Researcher: The target is an antibiotic biosynthesis monooxygenase from Desulfolutivibrio, or possibly one domain of it: MIARVWTCRTPRRKADAFETHLRATGVAEVEKTPGGAGATVLRRDCAGVTHFVMISYWESYEAIRTFAGEDIDRAWLHGDDAAFELDPDLFVTHHQVVCGG

The starting minibinder has 86 residues: MPEFTLEVREGSEGRLILLVRSDSSSEEDIKEVLRVLEEELKKAGIDKGVVIWVWLPDGKFPVVQLIPTEEPGLFRIVMVIYEKRR

The two are predicted to dock like this:
């Protein structure tokens, strides 16, 4: 099991709308991709900015390539993400899951 | 010089978000637009990170990060080119 970790930020005023968008796009796409094993989205509100961490779970690197393309270290972004004044990390990290729960 | 439009948004902690629509998809024209923007950011004294979303006529949208270095006015540039799925 591989965890794929992506971080980004929005203005706090855009955060609720972005969270809904992220559920409908990124999270839904993980769940639809063969070999995708779900996602967890973490949120932390600060003064004026909200931080998000999206952790998606994958059975294999081949499944990740189906989701993110051949360069798996690149974040996959939607053109519509700019509507939320998104400040994304452009690269992600991959981790072997060594224990759960 | 390619023609482009620019919208500026302020992110948190002094970061900037630039929204750029270009009339050219050529790599050389994109580089020239980015060079001009980097010079204007240097003149404006911007010393925090910048994210630039660029929309090209061919439907691709580069996302560019300008990462400040220890040298004032010098940025490390990271660009990833995305394609609109629809």
């Amino acid at each position: 099991m591989i965890a794929r970790v992506w971080t980004c930020r929005t203005p706090r005023r855009k955060a609720d709308a972005f969270e809904t968008h992220l559920r409908a796009t990124g999270v839904a796409e993980v769940e639809k991709t063969p070999g995708g094993a779900g996602a967890t989205v973490l949120r932390r509100d600060c003064a004026g900015v909200t931080h998000f961490v999206m952790i998606s779970y994958w059975e294999s690197y081949e499944a990740i390539r189906t989701f993110a393309g051949e360069d798996i270290d690149r974040a996959w972004l939607h053109g519509d993400d700019a509507a939320f004044e998104l400040d994304p990390d452009l690269f992600v990290t991959h981790h072997q899951v060594v224990c759960g729960g | 010089m390619p023609e482009f439009t620019l919208e500026v948004r302020e992110g948190s902690e002094g970061r900037l978000i630039l929204l750029v629509r270009s009339d050219s998809s050529s790599e050389e024209d994109i580089k020239e637009v980015l060079r001009v923007l980097e010079e204007e950011l240097k003149k404006a004294g911007i010393d925090k990170g910048v994210v630039i979303w660029v929309w090209l006529p061919d439907g691709k949208f580069p996302v560019v990060q300008l990462i400040p270095t220890e040298e004032p006015g010098l940025f490390r540039i990271v660009m990833v080119i995305y394609e609109k799925r629809r």

Where do they meet?

Modeller: The binder's strands lie mainly against target residues R74 to F91, a stretch of loops and a short helix, with salt bridges to target E29, E85 and D87. All structures and outcomes here are computed, with none measured in a lab.

Researcher: Is binding preserved with the binder substitutions V51Y and I81L?

Modeller: No, predicted binding is reduced, with no reliable pose. V51 only grazes target D87 and P88, so tyrosine may be too bulky there. I81 hydrogen-bonds to target R74 through its backbone, which leucine could also do.

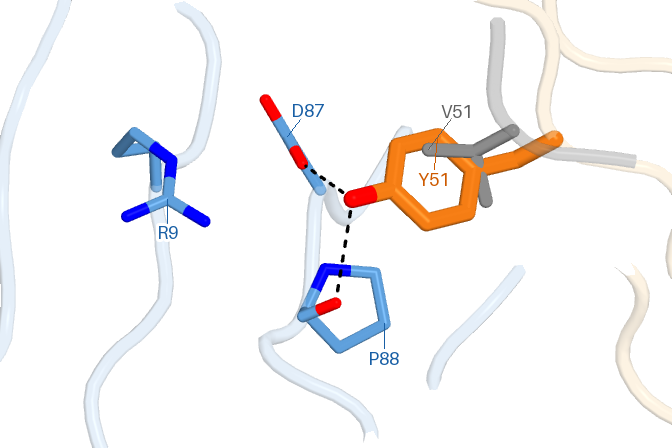
V51Y beside target R9, D87 and P88, with the old side chain gray, the new one orange and target residues blue. These views use one predicted model apiece and draw its polar contacts as dashes; only those that persist from model to model count as bonds in the text.

Researcher: Do V51I and F61L loosen the binder's hold?

Modeller: Yes, the predicted hold is reduced, and the pose is uncertain. F61 rests against target H78 and G79, where leucine offers less flat surface, though the larger I51 could also contribute.

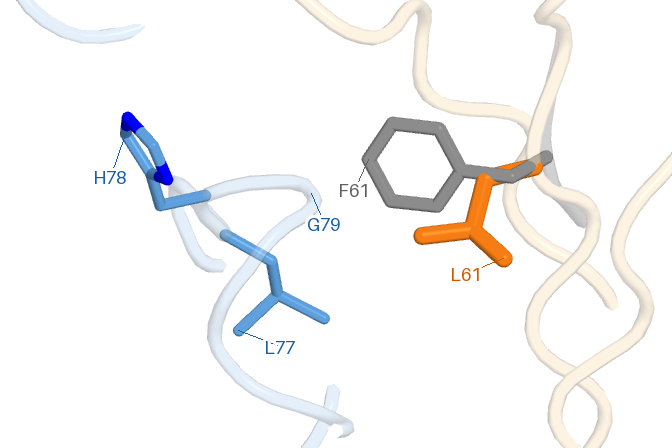
F61L beside target L77, H78 and G79.

Researcher: After V80A and R85N, does the binder attach better?

Modeller: No, it is predicted to attach about as before, so neither is kept. A80 retains target R74 but loses L90 and F91, while N85 gives up the salt bridge to target E29. New packing by binder V51 and Y82 may compensate.

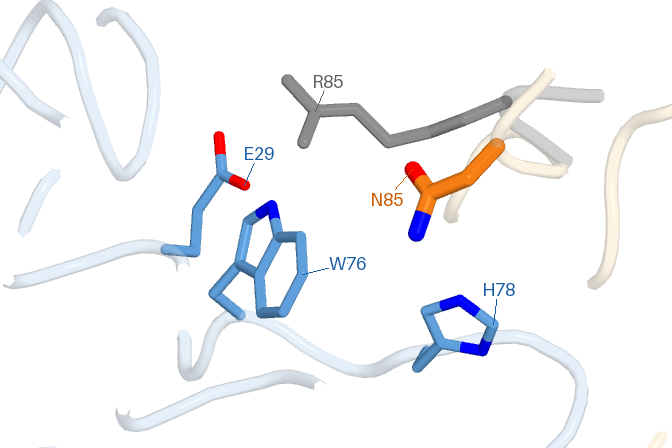
R85N beside target E29, W76 and H78.

Researcher: Do F61L and R86K give the target a stronger partner?

Modeller: No, a weaker one by prediction, with no dependable pose. Binder R86 has no steady target contact, so suspicion falls on losing the F61 ring.

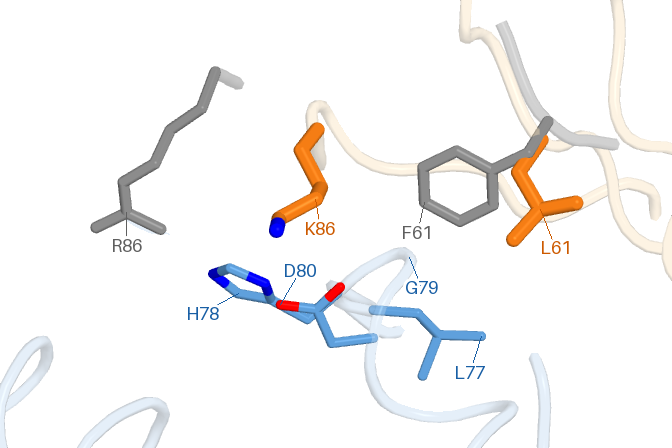
F61L and R86K laid onto the earlier pose, with target L77, H78, G79 and D80.

Researcher: Is the design with R9M and W55Y better, worse or the same?

Modeller: The same in predicted binding, and it is set aside. M9 still touches target E85 but cannot form the salt bridge. Y55 keeps tryptophan's contact with target A82 and adds a hydrogen bond to the G79 backbone, possibly offsetting that loss.

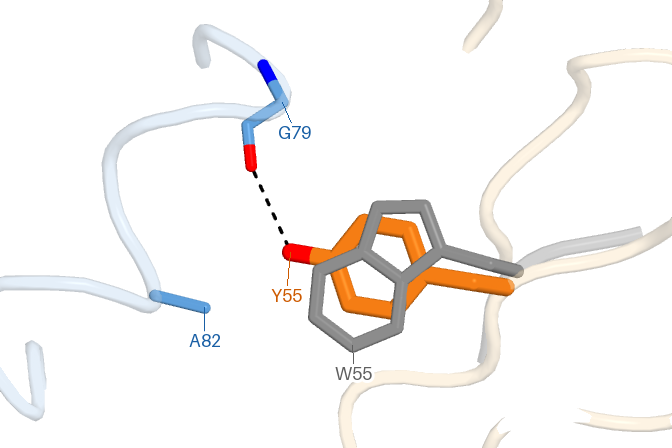
W55Y beside target G79 and A82.

Researcher: Does binding survive R9Q and F61L intact?

Modeller: No, it is expected to weaken, and no pose is trustworthy. Glutamine removes the charge facing target E85, but the previous design tolerates that. F61L has now accompanied a decline with different partners, making it the likelier cause.

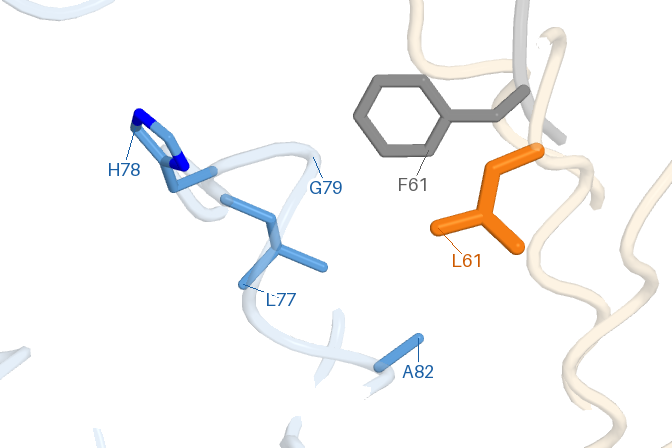
F61L beside target L77, H78, G79 and A82.

Researcher: Is binding preserved with V51T and K84E?

Modeller: Preserved and improved, the prediction says, so this becomes the current lead. Threonine is about valine's size, and its hydroxyl hydrogen-bonds to target D87. E84 bonds to the target's G79 backbone, where lysine had no steady contact. Either could help, despite the loss of binder R85's salt bridge to target E29.

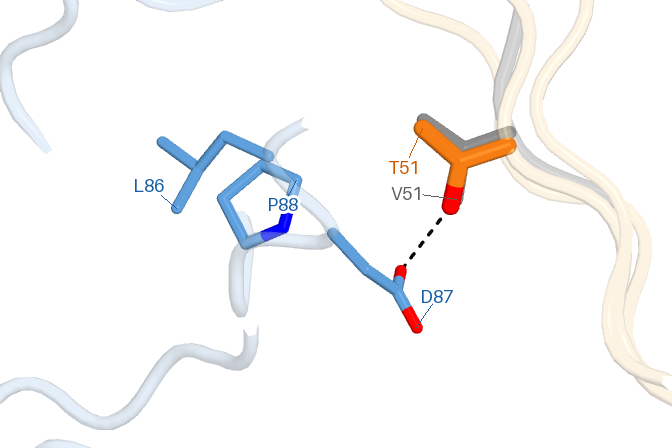
V51T beside target L86, D87 and P88.

Researcher: Do V63L and V78I reduce the hold?

Modeller: Yes, the modelled hold is reduced. L63 keeps target L90 but loses L77, and I78 only brushes target F91, which valine packed against. Shape seems to matter more here than added hydrophobic bulk.

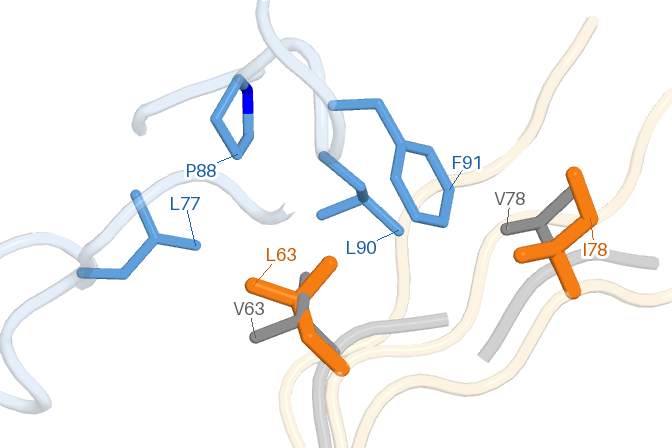
V63L and V78I beside target L77, P88, L90 and F91.

Researcher: After G49K and V78E, does the binder attach better?

Modeller: Yes, it is predicted to attach better, and both enter the current lead. K49 forms a salt bridge with target D87, which glycine could not, though it also nears the positive target R9. E78 still packs against target F91. Binder Q65 gains a hydrogen bond to D87 as T51 loses its own. The salt bridge is a plausible cause, but is not isolated.

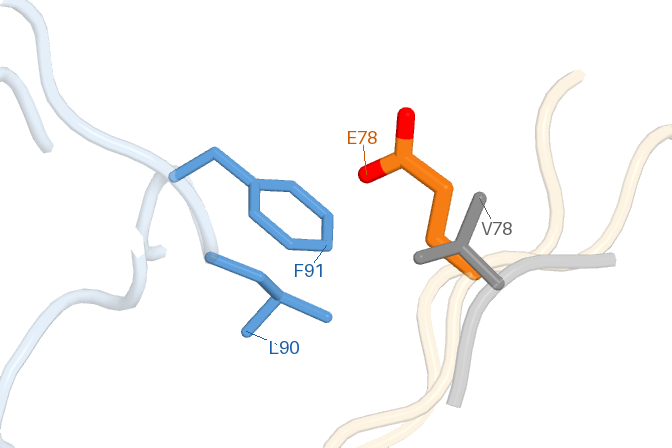
V78E beside target L90 and F91.

Researcher: Do W53I and W55N make a stronger partner than the current lead?

Modeller: No, a far weaker one in the prediction, lacking any reliable pose. W53 spans target D81, A82, L86 and P88, and W55 also covers A82. Smaller side chains probably cannot replace those broad rings.

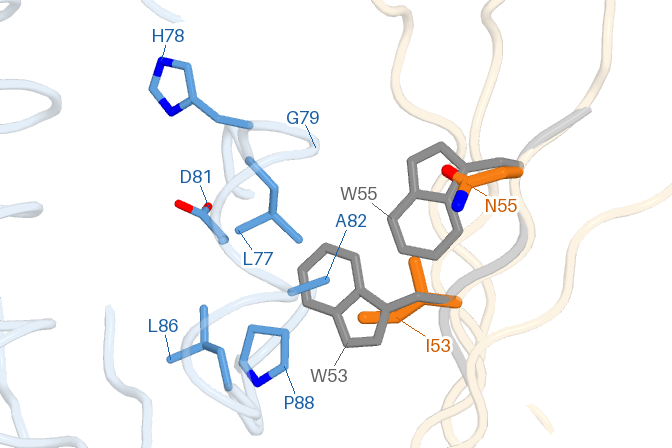
W53I and W55N laid onto the earlier pose, with target L77, H78, G79, D81, A82, L86 and P88.

Researcher: How does the design with E10Q and E78Y compare?

Modeller: Its predicted binding is far worse. Q10 loses only glancing contacts with target R13 and E85, Y78 still meets target F91, and binder T51 regains its bond to D87. These contacts do not explain the drop.

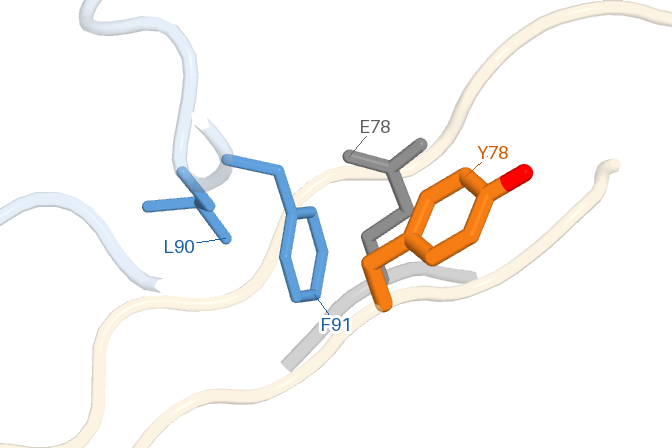
E78Y beside target L90 and F91.

Researcher: Does binding survive S12R and F61M intact?

Modeller: No, it weakens in the model. R12 shifts from target V49 to G48. Of the target's L77, H78 and G79, which F61 covers, M61 reaches only G79. Binder E84 and R85 also lose hydrogen bonds to the target backbone, suggesting a looser fit around that loop.

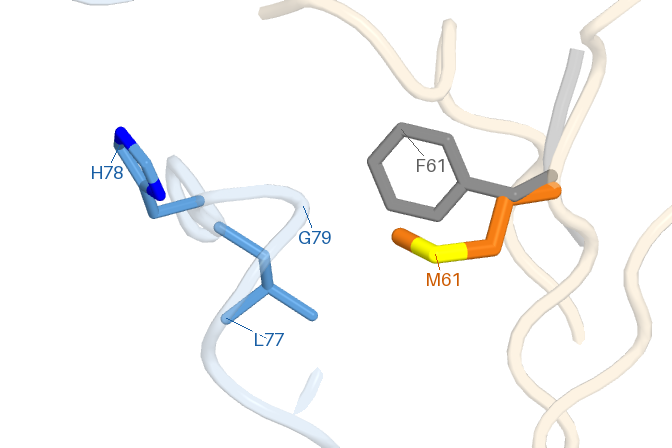
F61M beside target L77, H78 and G79.

Researcher: Is binding preserved with E13D and Y82F?

Modeller: Preserved and predicted to improve, making this the current lead. F82 loses tyrosine's hydrogen bond to the target's A75 backbone, but keeps packing on A75, W76 and L77 and adds L90. D13 lies near the like-charged target D87, while binder R15 gains a bond to the target's E85 backbone. Better nonpolar packing may help, though the substitutions cannot be separated.

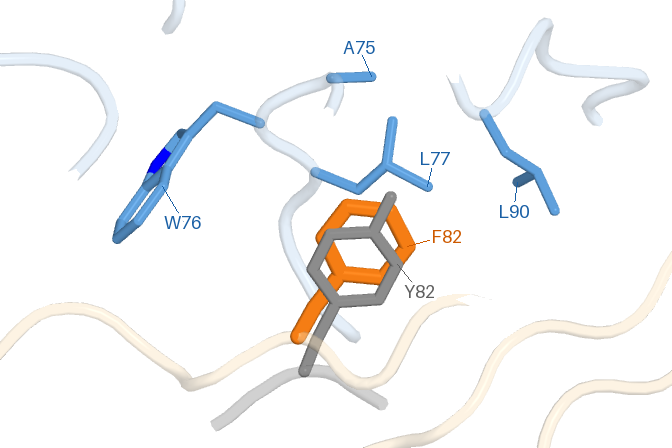
Y82F beside target A75, W76, L77 and L90.

Researcher: Do F61Y and V80K reduce the hold?

Modeller: Yes, the predicted hold falls sharply. Y61 adds hydrogen bonds to the target backbone at L77 and G79, and K80 forms a salt bridge with target D71. However, Y61 stops packing on L77, and K80 loses L90. The new polar contacts may not repay the cost of bringing a hydroxyl and a charge beside these leucines.

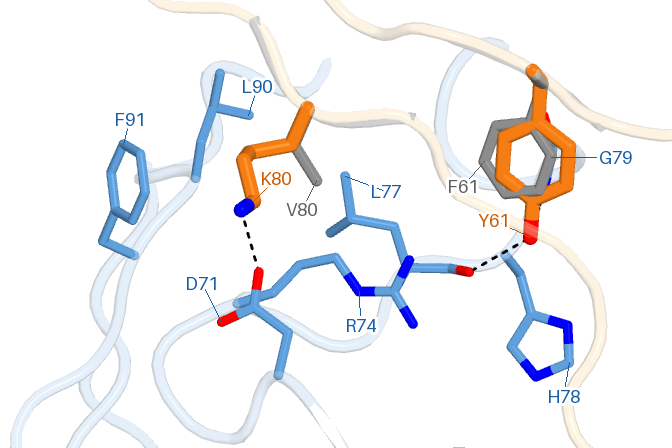
F61Y and V80K beside target D71, R74, L77, H78, G79, L90 and F91.

Researcher: After Q65Y and I81E, does the binder attach better?

Modeller: No, it is expected to attach far less well, and in a different pose. Q65 hydrogen-bonds to target D87 and the P88 backbone and lies against L90, whereas Y65 bonds to D71 instead. E81 loses a faint contact with target R74. Losing glutamine's anchoring seems the likelier explanation.

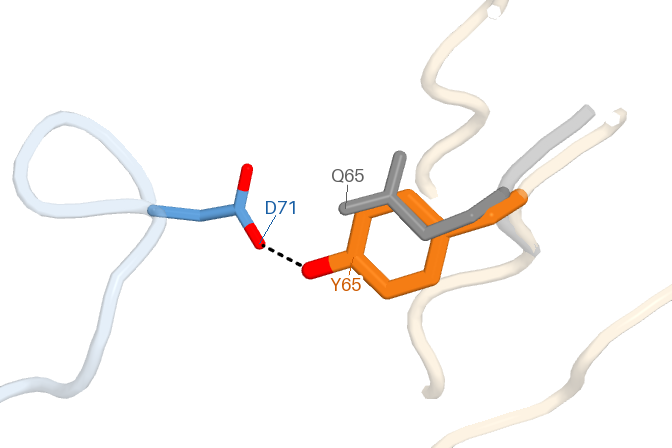
Q65Y beside target D71, with the old binder laid onto the new pose.

Researcher: Do W55N and E78P make a stronger partner?

Modeller: No, a much weaker one is predicted, and its placement is uncertain. Asparagine removes the ring over target A82. E78 hardly contacts the target by now, but proline lacks a backbone NH and could disrupt the binder's strand.

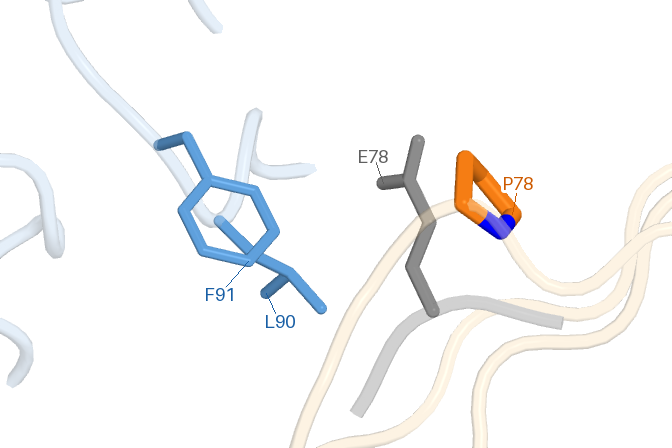
E78P laid onto the earlier pose, with target L90 and F91.

Researcher: Is the design with I17W and E78M better, worse or the same?

Modeller: Worse in predicted binding. W17 keeps isoleucine's contact with target E85, adds A82 and bonds to the L86 backbone, while M78 packs against target F91. Yet binder R15 loses its bond to target E85 and its packing on D87, so the large ring may displace a useful neighbour.

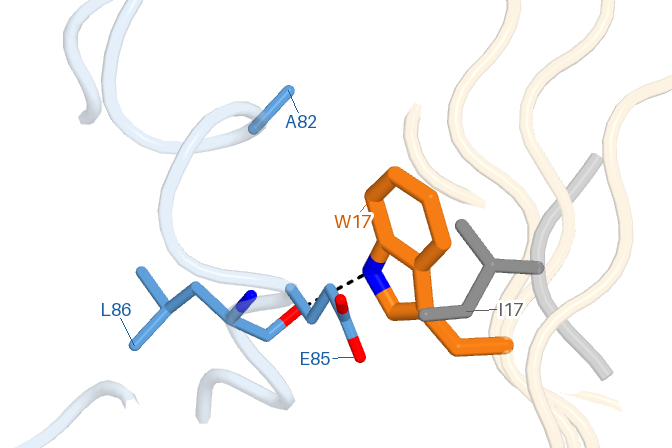
I17W beside target A82, E85 and L86.

Researcher: Does binding survive W55V and F61T intact?

Modeller: No, predicted binding weakens greatly, leaving no credible pose. Both aromatic rings become short, branched side chains, probably uncovering target A82 and L77 to G79 together.

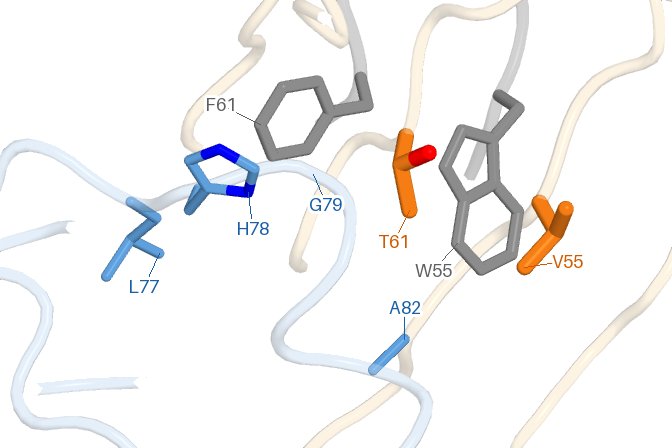
W55V and F61T beside target L77, H78, G79 and A82.

Researcher: Is binding preserved with L19M and F61N?

Modeller: No, it is greatly reduced in the prediction. M19, like leucine, only skims the target near A82. N61 makes no steady contact, and binder F82 leaves target A75, W76 and L90 for H78 and G79, apparently filling the vacancy at the expense of its own packing.

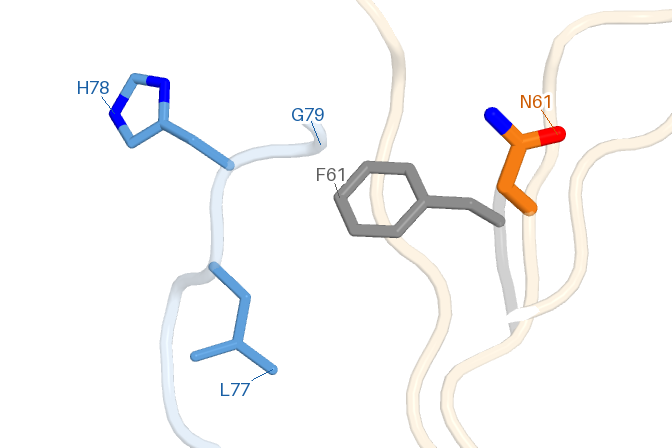
F61N beside target L77, H78 and G79.

Researcher: Which design is best overall?

Modeller: The one carrying E13D, G49K, V51T, V78E, Y82F and K84E. It has a confidently modelled interface and far better predicted binding than the start.

Its sequence is: MPEFTLEVREGSDGRLILLVRSDSSSEEDIKEVLRVLEEELKKAGIDKKVTIWVWLPDGKFPVVQLIPTEEPGLFRIEMVIFEERR

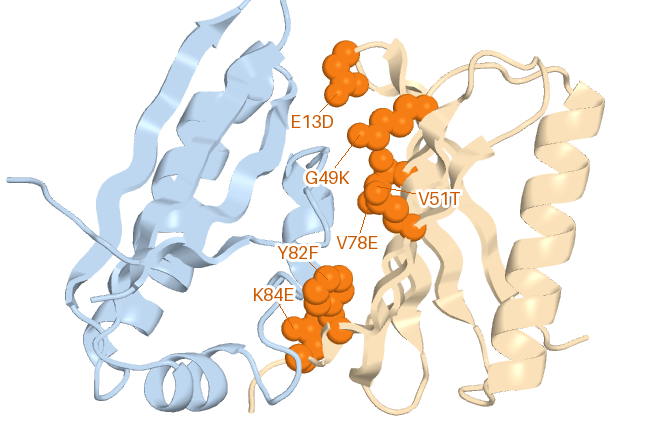
The final complex, with the target pale blue, the binder pale orange and side chains that differ from the start as orange spheres.

Researcher: What does this target want from a binder?

Modeller: The predictions favor an aromatic face: binder W53 across target L77, D81, A82, L86 and P88, F61 over L77 to G79, and F82 against A75 to L77 and L90. Position 55 suits a ring over target A82, with tyrosine apparently tolerated. Compact nonpolar residues suit 63 and 80, near target L90.

Around that face, they favor polar partners: binder R15, K49 and Q65 for target D87, and E84 for the target's G79 backbone. The starting salt bridges from binder R9 and R85 appear dispensable.

They argue against replacing F61, shrinking the tryptophans to nonaromatic residues, adding bulk at 17, 51 or 65, and putting lysine at 80 or proline in a strand. Because substitutions come in pairs, each of these preferences is an inference.